The target was a CULT domain-containing protein from Magnetospirillum, possibly represented by a single domain. Its binding site combined strands and loops with a short stretch of helix, and presented hydrophobic, polar and charged side chains. The binder was an antibody Fv, numbered sequentially along each chain. All structures and effects described here came from computation, and none was measured experimentally.

Target sequence: MPLDAGGQNSTQMVLAPGASIFRCRQCGQTISRHDWLLPMGGDHEHVVFNPAGMIFCVWCFSLAQGLRLIGAPSGEFSWFKGYDWTIALCGQCGSHLGWHYEGGSQPRTFFGLIKDRLAEGPAD

Starting design: VH: QVQLQQPGAELVKPGASVKLSCKASGYEEESDSHHWVKQRPGHGLEWIGEIDMEELEPNYNEKIQKKATLTADKSSSTAFMQLSSLTSEDSAVYYCARDNYETFSTVWGAGTTVTVSS VL: DILLTQSPAILSVSPGERVSFSCRASQSVGAFLHWYQQRTNGSPRLLIKYATMLESGIPSRFSGSGSGTDFTLSINSVESEDIANYYCQQEYGDSLTFGSGTKLEIK

In silico complex, binder last:
Amino acid sequence: MPLDAGGQNSTQMVLAPGASIFRCRQCGQTISRHDWLLPMGGDHEHVVFNPAGMIFCVWCFSLAQGLRLIGAPSGEFSWFKGYDWTIALCGQCGSHLGWHYEGGSQPRTFFGLIKDRLAEGPAD
Amino acid sequence: QVQLQQPGAELVKPGASVKLSCKASGYEEESDSHHWVKQRPGHGLEWIGEIDMEELEPNYNEKIQKKATLTADKSSSTAFMQLSSLTSEDSAVYYCARDNYETFSTVWGAGTTVTVSS
Amino acid sequence: DILLTQSPAILSVSPGERVSFSCRASQSVGAFLHWYQQRTNGSPRLLIKYATMLESGIPSRFSGSGSGTDFTLSINSVESEDIANYYCQQEYGDSLTFGSGTKLEIK
Repeated sequence: MPLDAGGQNSTQMVLAPGASIFRCRQCGQTISRHDWLLPMGGDHEHVVFNPAGMIFCVWCFSLAQGLRLIGAPSGEFSWFKGYDWTIALCGQCGSHLGWHYEGGSQPRTFFGLIKDRLAEGPAD
Repeated sequence: QVQLQQPGAELVKPGASVKLSCKASGYEEESDSHHWVKQRPGHGLEWIGEIDMEELEPNYNEKIQKKATLTADKSSSTAFMQLSSLTSEDSAVYYCARDNYETFSTVWGAGTTVTVSS
Repeated sequence: DILLTQSPAILSVSPGERVSFSCRASQSVGAFLHWYQQRTNGSPRLLIKYATMLESGIPSRFSGSGSGTDFTLSINSVESEDIANYYCQQEYGDSLTFGSGTKLEIK
């Protein structure tokens, strides 16, 4: 009876910063990375409301990929002072994942993504 | 593939102006920005400014004395930088660089060496 | 404005050694930090974008790490063609700034 012979421990490696990624929850498209989180105003997380009263838990990122940006930037009802937003859809499945923000200062641009529409997991 | 073409050298007299060109070849999206960067001999890199090829709006480095005026011609895919009131401190290599916002990549020209000599 | 401090000014290593370049920002720049190589008489060449993303066509021996204020560029096994100056550059501020550079020399 092997005590550990058949169960060679697969020690789970602690992945380096940047090994954790965010994917579209609907389709798995690679969207962003943990090491791209951006503390806007000291925190990457912002709980916000749109004019219809919908609540979003928005995480800010310096960079995101695999998105499709829709239309022209608008300043209307922007949650981030000085920024205009563009709707960001998943480029693969069209799920609304958040917004691209531009026209601002420090930084000039960033992404605000809806946390519960992303799935965090290990890098492939 | 995008390549940036810059003239190799310009010799100018003190007090004159020079207009430097940066022509992109290969087609890119209209959302690109062109940057200009100065490098004096033995010195590091100094950002002068950028111009958005879609809006044609320049943005300048506010921490340095304005010598540059940035313009562009979208139809020829050419960005321009005019340097005015030149002095010996303006003798440098001037690079253009182009961001591609879809690939998050930056391509650089070979630079134009400007020599201000009396 | 945002100051980028690179140290040391000169690194001298043997071929095949691992080398690391340091860049420290005077304030947080998130991941808005890029690394460039400039060979003698050459133009700057993008190596690493957004702190950790390897640019297409750059050898995998190059890597980047860090966020916020402290950033590192690494070359896993230095080759003679890596002789160059290396600059960090931030894109967070209203004006882009470059570090003063670190020169890599091969013994």

In the starting model, light-chain CDR-L1 and CDR-L2 lay against target D35, W36, L38, S62 and L63, while CDR-L3 ran along the target loop from S105 to R108. Heavy-chain E50 formed a salt bridge with target R108, and heavy-chain F104 packed against target L63.

The first step was light-chain Y92H in CDR-L3. As long as it was included, the binder was predicted to fall far short of the starting design, which remained the running best. The tyrosine had packed against target Q106 and P107 and hydrogen-bonded to the Q106 backbone. The histidine variant could not be placed reliably, suggesting that the smaller ring anchored this loop poorly.

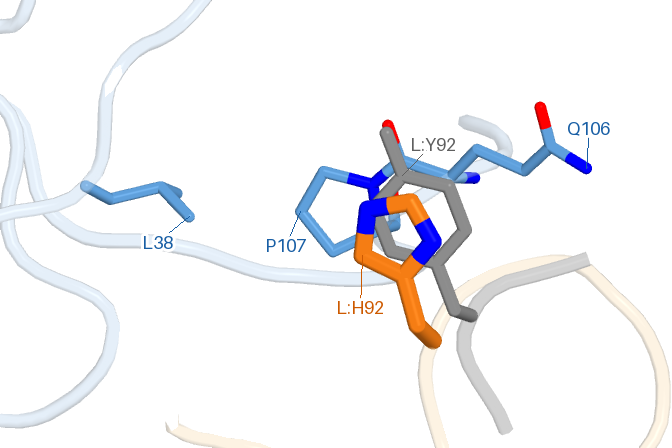
Light-chain Y92H near target L38, Q106 and P107, with the old side chain in gray, the new one in orange and target residues in blue. Throughout, dashed lines are the polar contacts of just the one model drawn; a bond that most other predictions lack is treated as absent in the text.

With light-chain L96V in place, also in CDR-L3, the binder was predicted to underperform the running best by a wide margin. No dependable binding mode emerged. The leucine had only grazed target R108, so its target contacts did not explain the size of the loss.

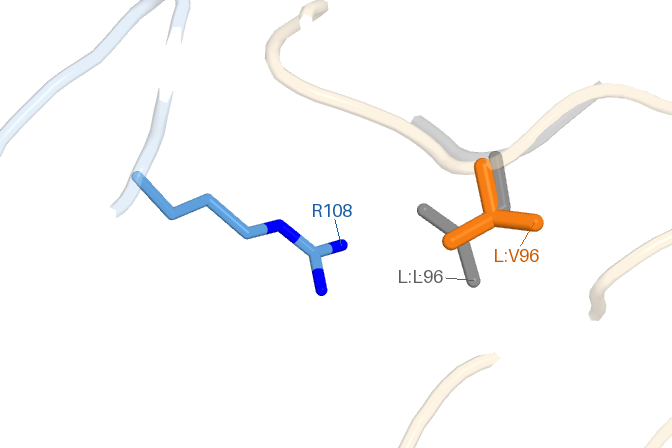
Light-chain L96V, laid onto the earlier pose, beside target R108.

Carrying light-chain D94E/L96N, the modelled complex appeared far less stable than the running best, and its geometry was uncertain. D94 had hydrogen-bonded to target S105 and, through its backbone, to R108. A longer acid may have fitted this loop poorly, but position 96 had already proved sensitive, and the two effects could not be separated.

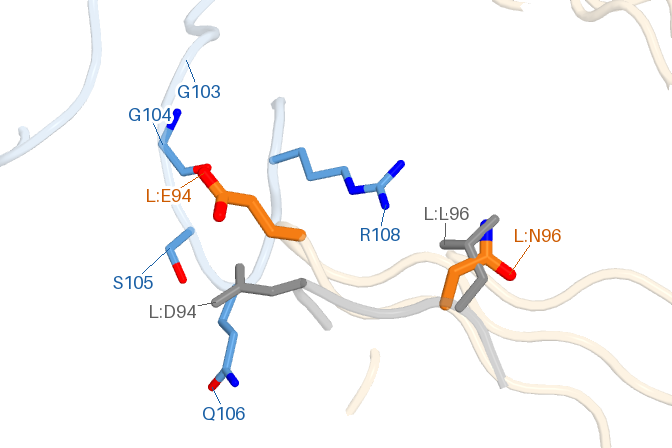
Light-chain D94E/L96N, laid onto the earlier pose, beside target G103 to Q106 and R108.

Light-chain G30D in CDR-L1 was predicted to leave the binder weaker than the running best. The aspartate packed against target L38, which the glycine had hardly reached, but the pose shifted. Light-chain A31 lost its contacts with target W36 and S62, and light-chain Y50 its hydrogen bond to W36. A carboxylate was probably a poor partner for leucine.

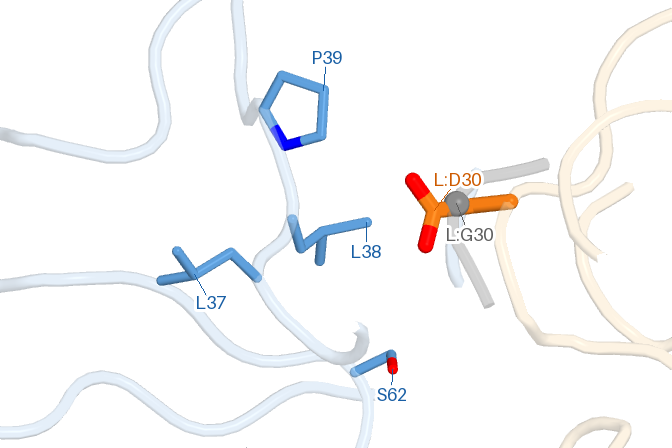
Light-chain G30D near target L37, L38, P39 and S62.

With light-chain G93S/D94Q in CDR-L3, the binder underperformed the running best in the prediction. Serine, like glycine, made only marginal contact with target Q106 and R108. Glutamine replaced the hydrogen bonds to target S105 and R108 with one to the G104 backbone and with packing on R108. The light-chain A31 and Y50 interactions with target W36 and S62 were again lost.

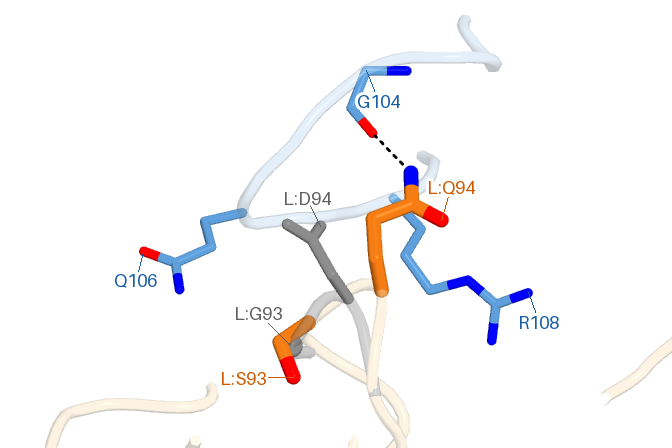
Light-chain G93S/D94Q near target G104, Q106 and R108, with the old binder laid onto the new pose.

Carrying light-chain G30M/Y92Q, the computed complex appeared much less stable than the running best and had no well-defined pose. Removing the aromatic ring from target Q106 and P107 was a plausible cause, given the Y92H result, although the methionine was not tested alone.

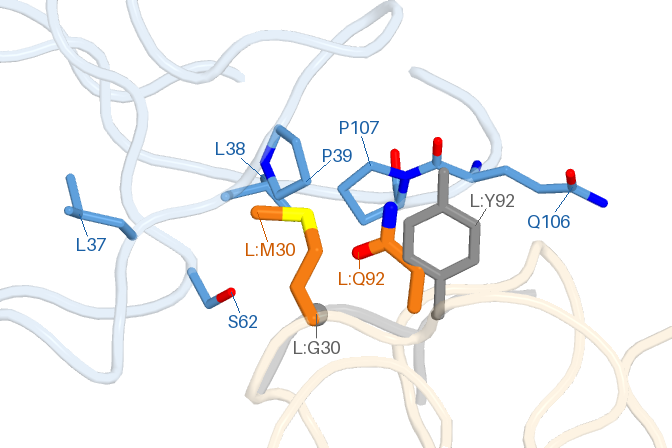
Light-chain G30M/Y92Q, laid onto the earlier pose, near target L38, P39, S62, Q106 and P107.

As long as light-chain A31N was included in CDR-L1, the binder was expected to outbind the running best, and the mutation was carried forward. Alanine had packed on target W36 and bonded to S62 through its backbone, whereas asparagine offered S62 a side-chain hydrogen bond. The pose shifted and engaged CDR-H3: heavy-chain Y101 packed on target H100, and heavy-chain E102 bonded to the target L69 backbone. These gains apparently outweighed the loss of the light-chain Y50 bond to target W36 and the approach of heavy-chain D52 to the like-charged target E102.

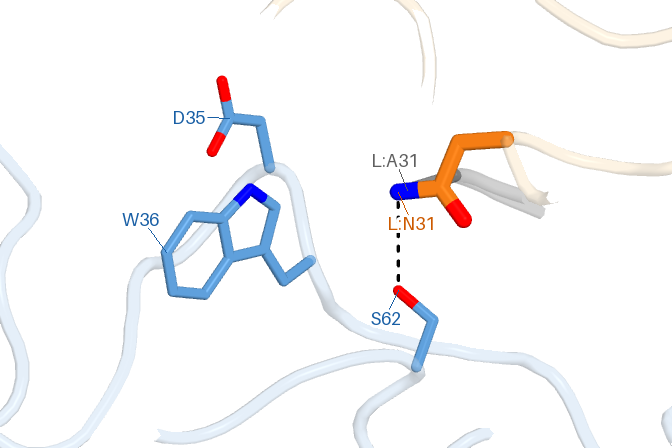
Light-chain A31N near target D35, W36 and S62.

With heavy-chain T103L in CDR-H3, predicted binding fell below that of the running best. Neither side chain made lasting contact with the target, yet the neighboring heavy-chain E102 lost its hold on target L69, and light-chain Y92 lost a backbone bond to target Q106. The threonine may have helped to shape CDR-H3.

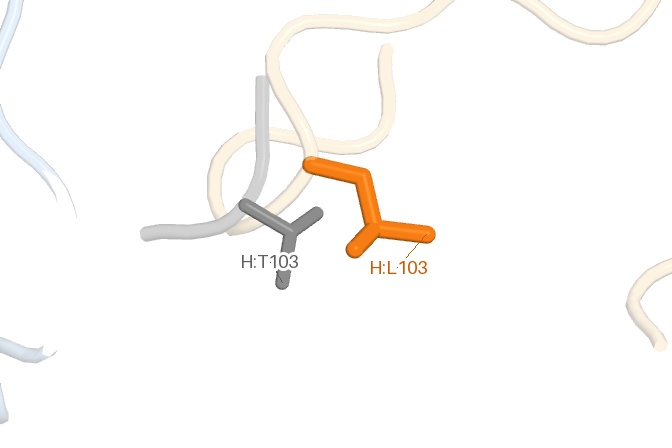
Heavy-chain T103L, with no target residue close enough to be drawn.

Carrying light-chain F32V in CDR-L1, the modelled complex appeared far less stable than the running best. The phenylalanine had packed against target S62 and P107, linking two loops of the site. Valine was probably too short to span them, and the variant found no convincing pose.

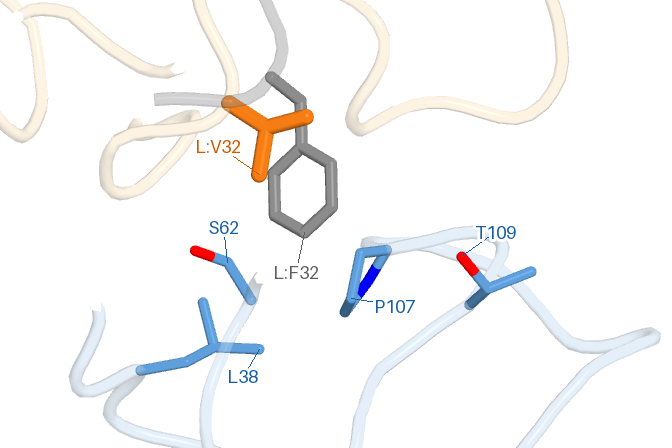
Light-chain F32V near target L38, S62, P107 and T109.

Light-chain E91S in CDR-L3 was expected to make the binder weaker than the running best. The glutamate had lain at the edge of contact with target R108. With serine, the pose changed, the heavy chain met the target's N-terminal M1, L3 and D4, and the CDR-H3 interactions with target H100 and L69 were lost. Negative charge near R108 may have helped to orient the binder.

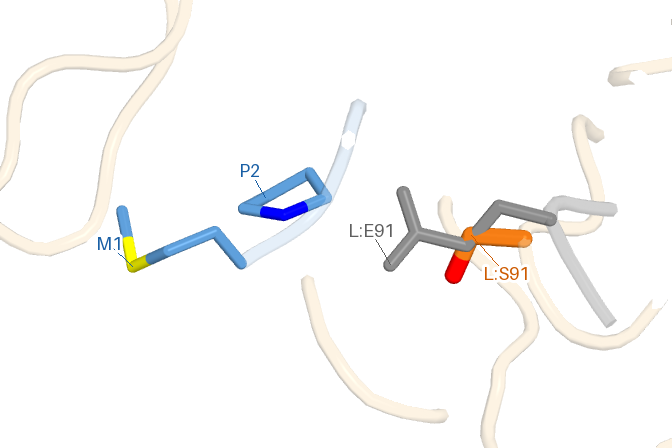
Light-chain E91S near target M1 and P2, with the old binder laid onto the new pose.

With light-chain G30Y in place, the binder was predicted to outperform the running best, and the tyrosine was retained. Glycine had made no consistent contact in this pose, whereas the ring packed on target L38 and P39. This nonpolar patch seemed better suited to a broad aromatic face than to the earlier aspartate. The gain came despite a lost backbone bond between light-chain Y92 and target Q106, and new proximity between heavy-chain E55 and target E102.

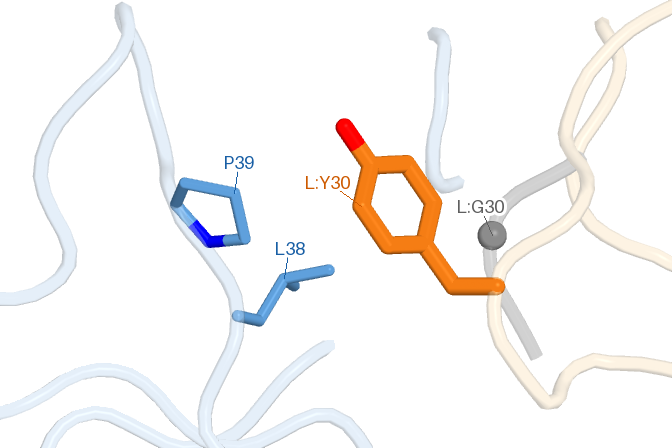
Light-chain G30Y beside target L38 and P39.

Carrying heavy-chain E55K/light-chain G93S, the computed complex appeared more stable than the running best, and both mutations were kept. In CDR-H2, the glutamate had sat near the acidic target residues D84 and E102. Lysine preserved its packing on target P73 and formed a salt bridge with D84. The serine remained peripheral, although the adjacent light-chain Y92 gained a backbone bond to target R108 and light-chain D94 packed on target S105. Turning repulsion into attraction offered a ready explanation, but neither mutation was isolated.

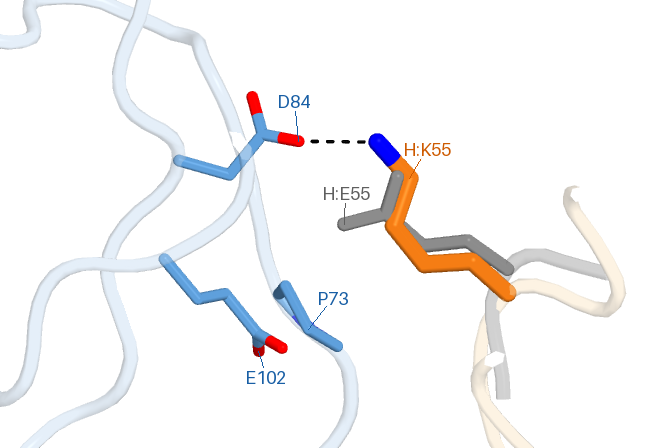
Heavy-chain E55K near target P73, D84 and E102.

As long as heavy-chain E102L/light-chain T52D was included, the binder was predicted to underperform the running best. The glutamate had packed on target R68 and L69 and bonded to the L69 backbone; leucine, which lacks a polar group, only brushed that strand. In CDR-L2, aspartate formed a salt bridge with target R33 where threonine had made no regular contact. Heavy-chain D99 also paired with target R108, but heavy-chain K55 left target P73. The new ion pairs apparently did not offset the losses.

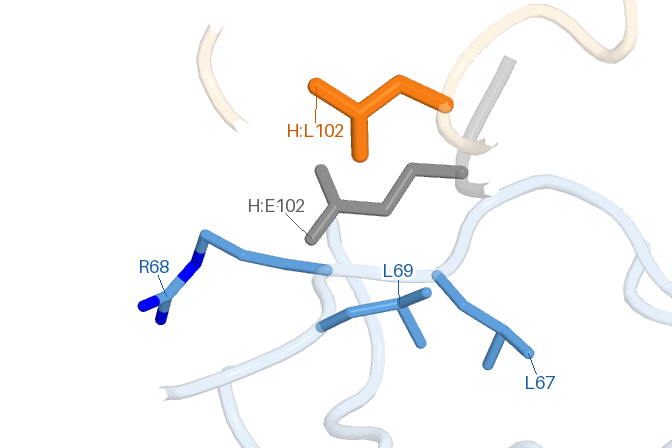
Heavy-chain E102L near target L67, R68 and L69, with the old binder laid onto the new pose.

With heavy-chain E102Y alone, the binder also trailed the running best in the model. Tyrosine kept the hydrogen bond and packing at target L69 but lost the packing on R68, and heavy-chain K55 again left target P73. The hydrogen bond thus seemed insufficient by itself, and an acidic side chain may have better suited the nearby arginine.

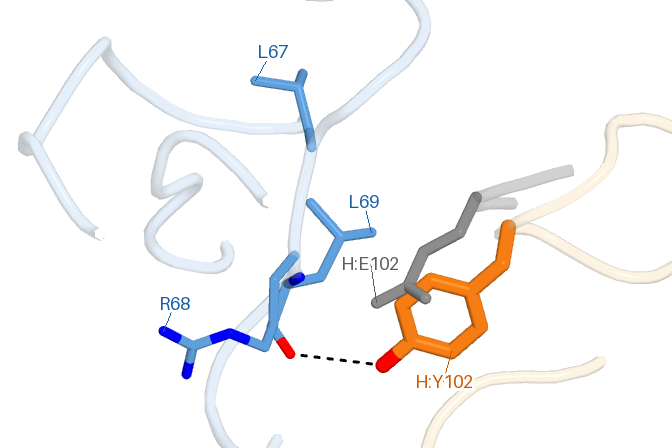
Heavy-chain E102Y near target L67, R68 and L69.

Carrying light-chain Y92L, the predicted complex appeared far less stable than the running best. Leucine still packed on target Q106 and P107 and kept the backbone-to-backbone bond with Q106, but lost the side-chain bond to Q106 and the backbone bond to R108. The pose shifted, and heavy-chain E54 and K55 parted from target P73. Hydrophobic packing alone seemed unable to replace the tyrosine.

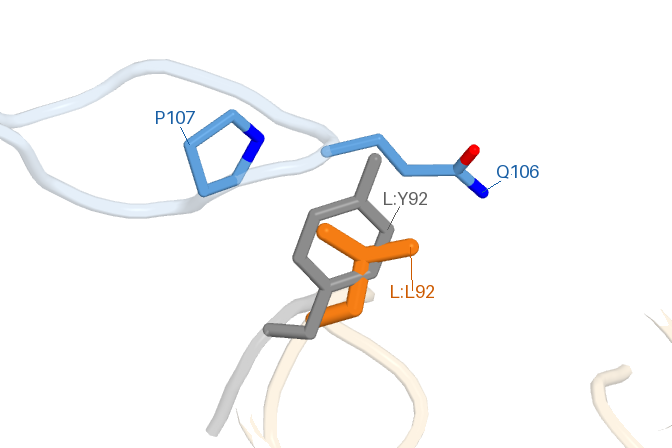
Light-chain Y92L beside target Q106 and P107.

Light-chain Y92H, retested on the current design, was expected to bind less well than the running best, though the deficit was smaller than before. Histidine retained the packing and both backbone-to-backbone bonds, losing only the side-chain bond to the target Q106 backbone. This pointed to the reach of the tyrosine hydroxyl as an important feature.

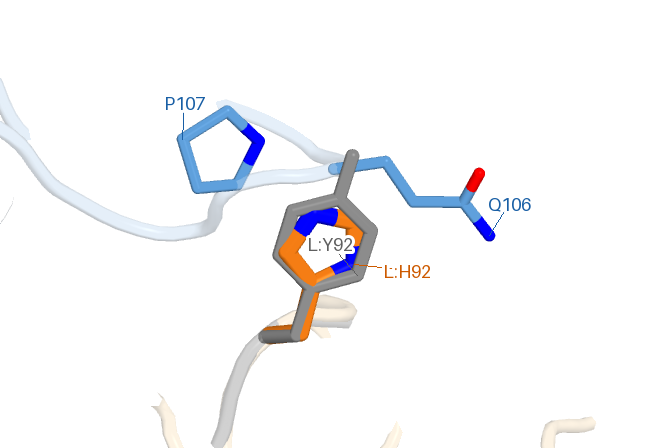
Light-chain Y92H beside target Q106 and P107.

The best design overall combined heavy-chain E55K with light-chain G30Y/A31N/G93S. It was predicted to bind far better than the starting design, with a confidently modelled interface.

Final design: VH: QVQLQQPGAELVKPGASVKLSCKASGYEEESDSHHWVKQRPGHGLEWIGEIDMEKLEPNYNEKIQKKATLTADKSSSTAFMQLSSLTSEDSAVYYCARDNYETFSTVWGAGTTVTVSS VL: DILLTQSPAILSVSPGERVSFSCRASQSVYNFLHWYQQRTNGSPRLLIKYATMLESGIPSRFSGSGSGTDFTLSINSVESEDIANYYCQQEYSDSLTFGSGTKLEIK

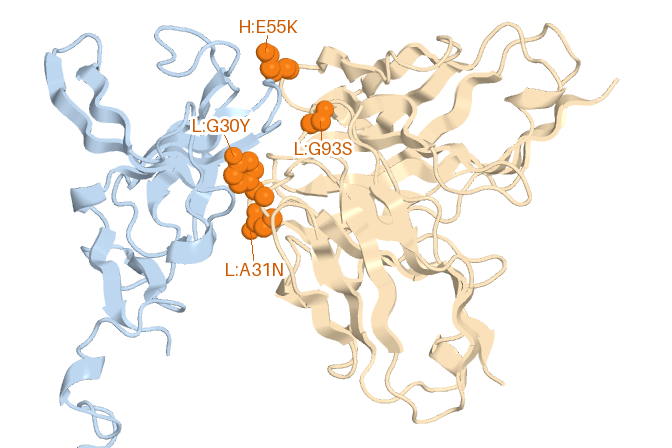
The final complex, with the target in pale blue, the binder in pale orange and side chains that differ from the start as orange spheres.

The predictions favored a binder anchored on the target loop from S105 to R108. In the light chain, this meant tyrosine at 92 to pack and hydrogen-bond, phenylalanine at 32 against target P107, and aspartate at 94 beside target S105, while heavy-chain E50 and light-chain E91 both paired with target R108. Around this anchor, the models preferred an aromatic light-chain residue 30 over target L38 and P39, and asparagine at light-chain 31 for target S62. In the heavy chain, they favored glutamate at 102 against target R68 and L69 and, less certainly, lysine at 55 opposite target D84. Heavy-chain F104 and light-chain Y50 and M53 covered target L63 but were never varied. The predictions disfavored shrinking the light-chain aromatics at 32 and 92, placing an acid against target L38, and removing the acids at light-chain 91 or heavy-chain 102. They also argued for keeping light-chain L96 and heavy-chain T103, which mattered despite having little direct contact with the target.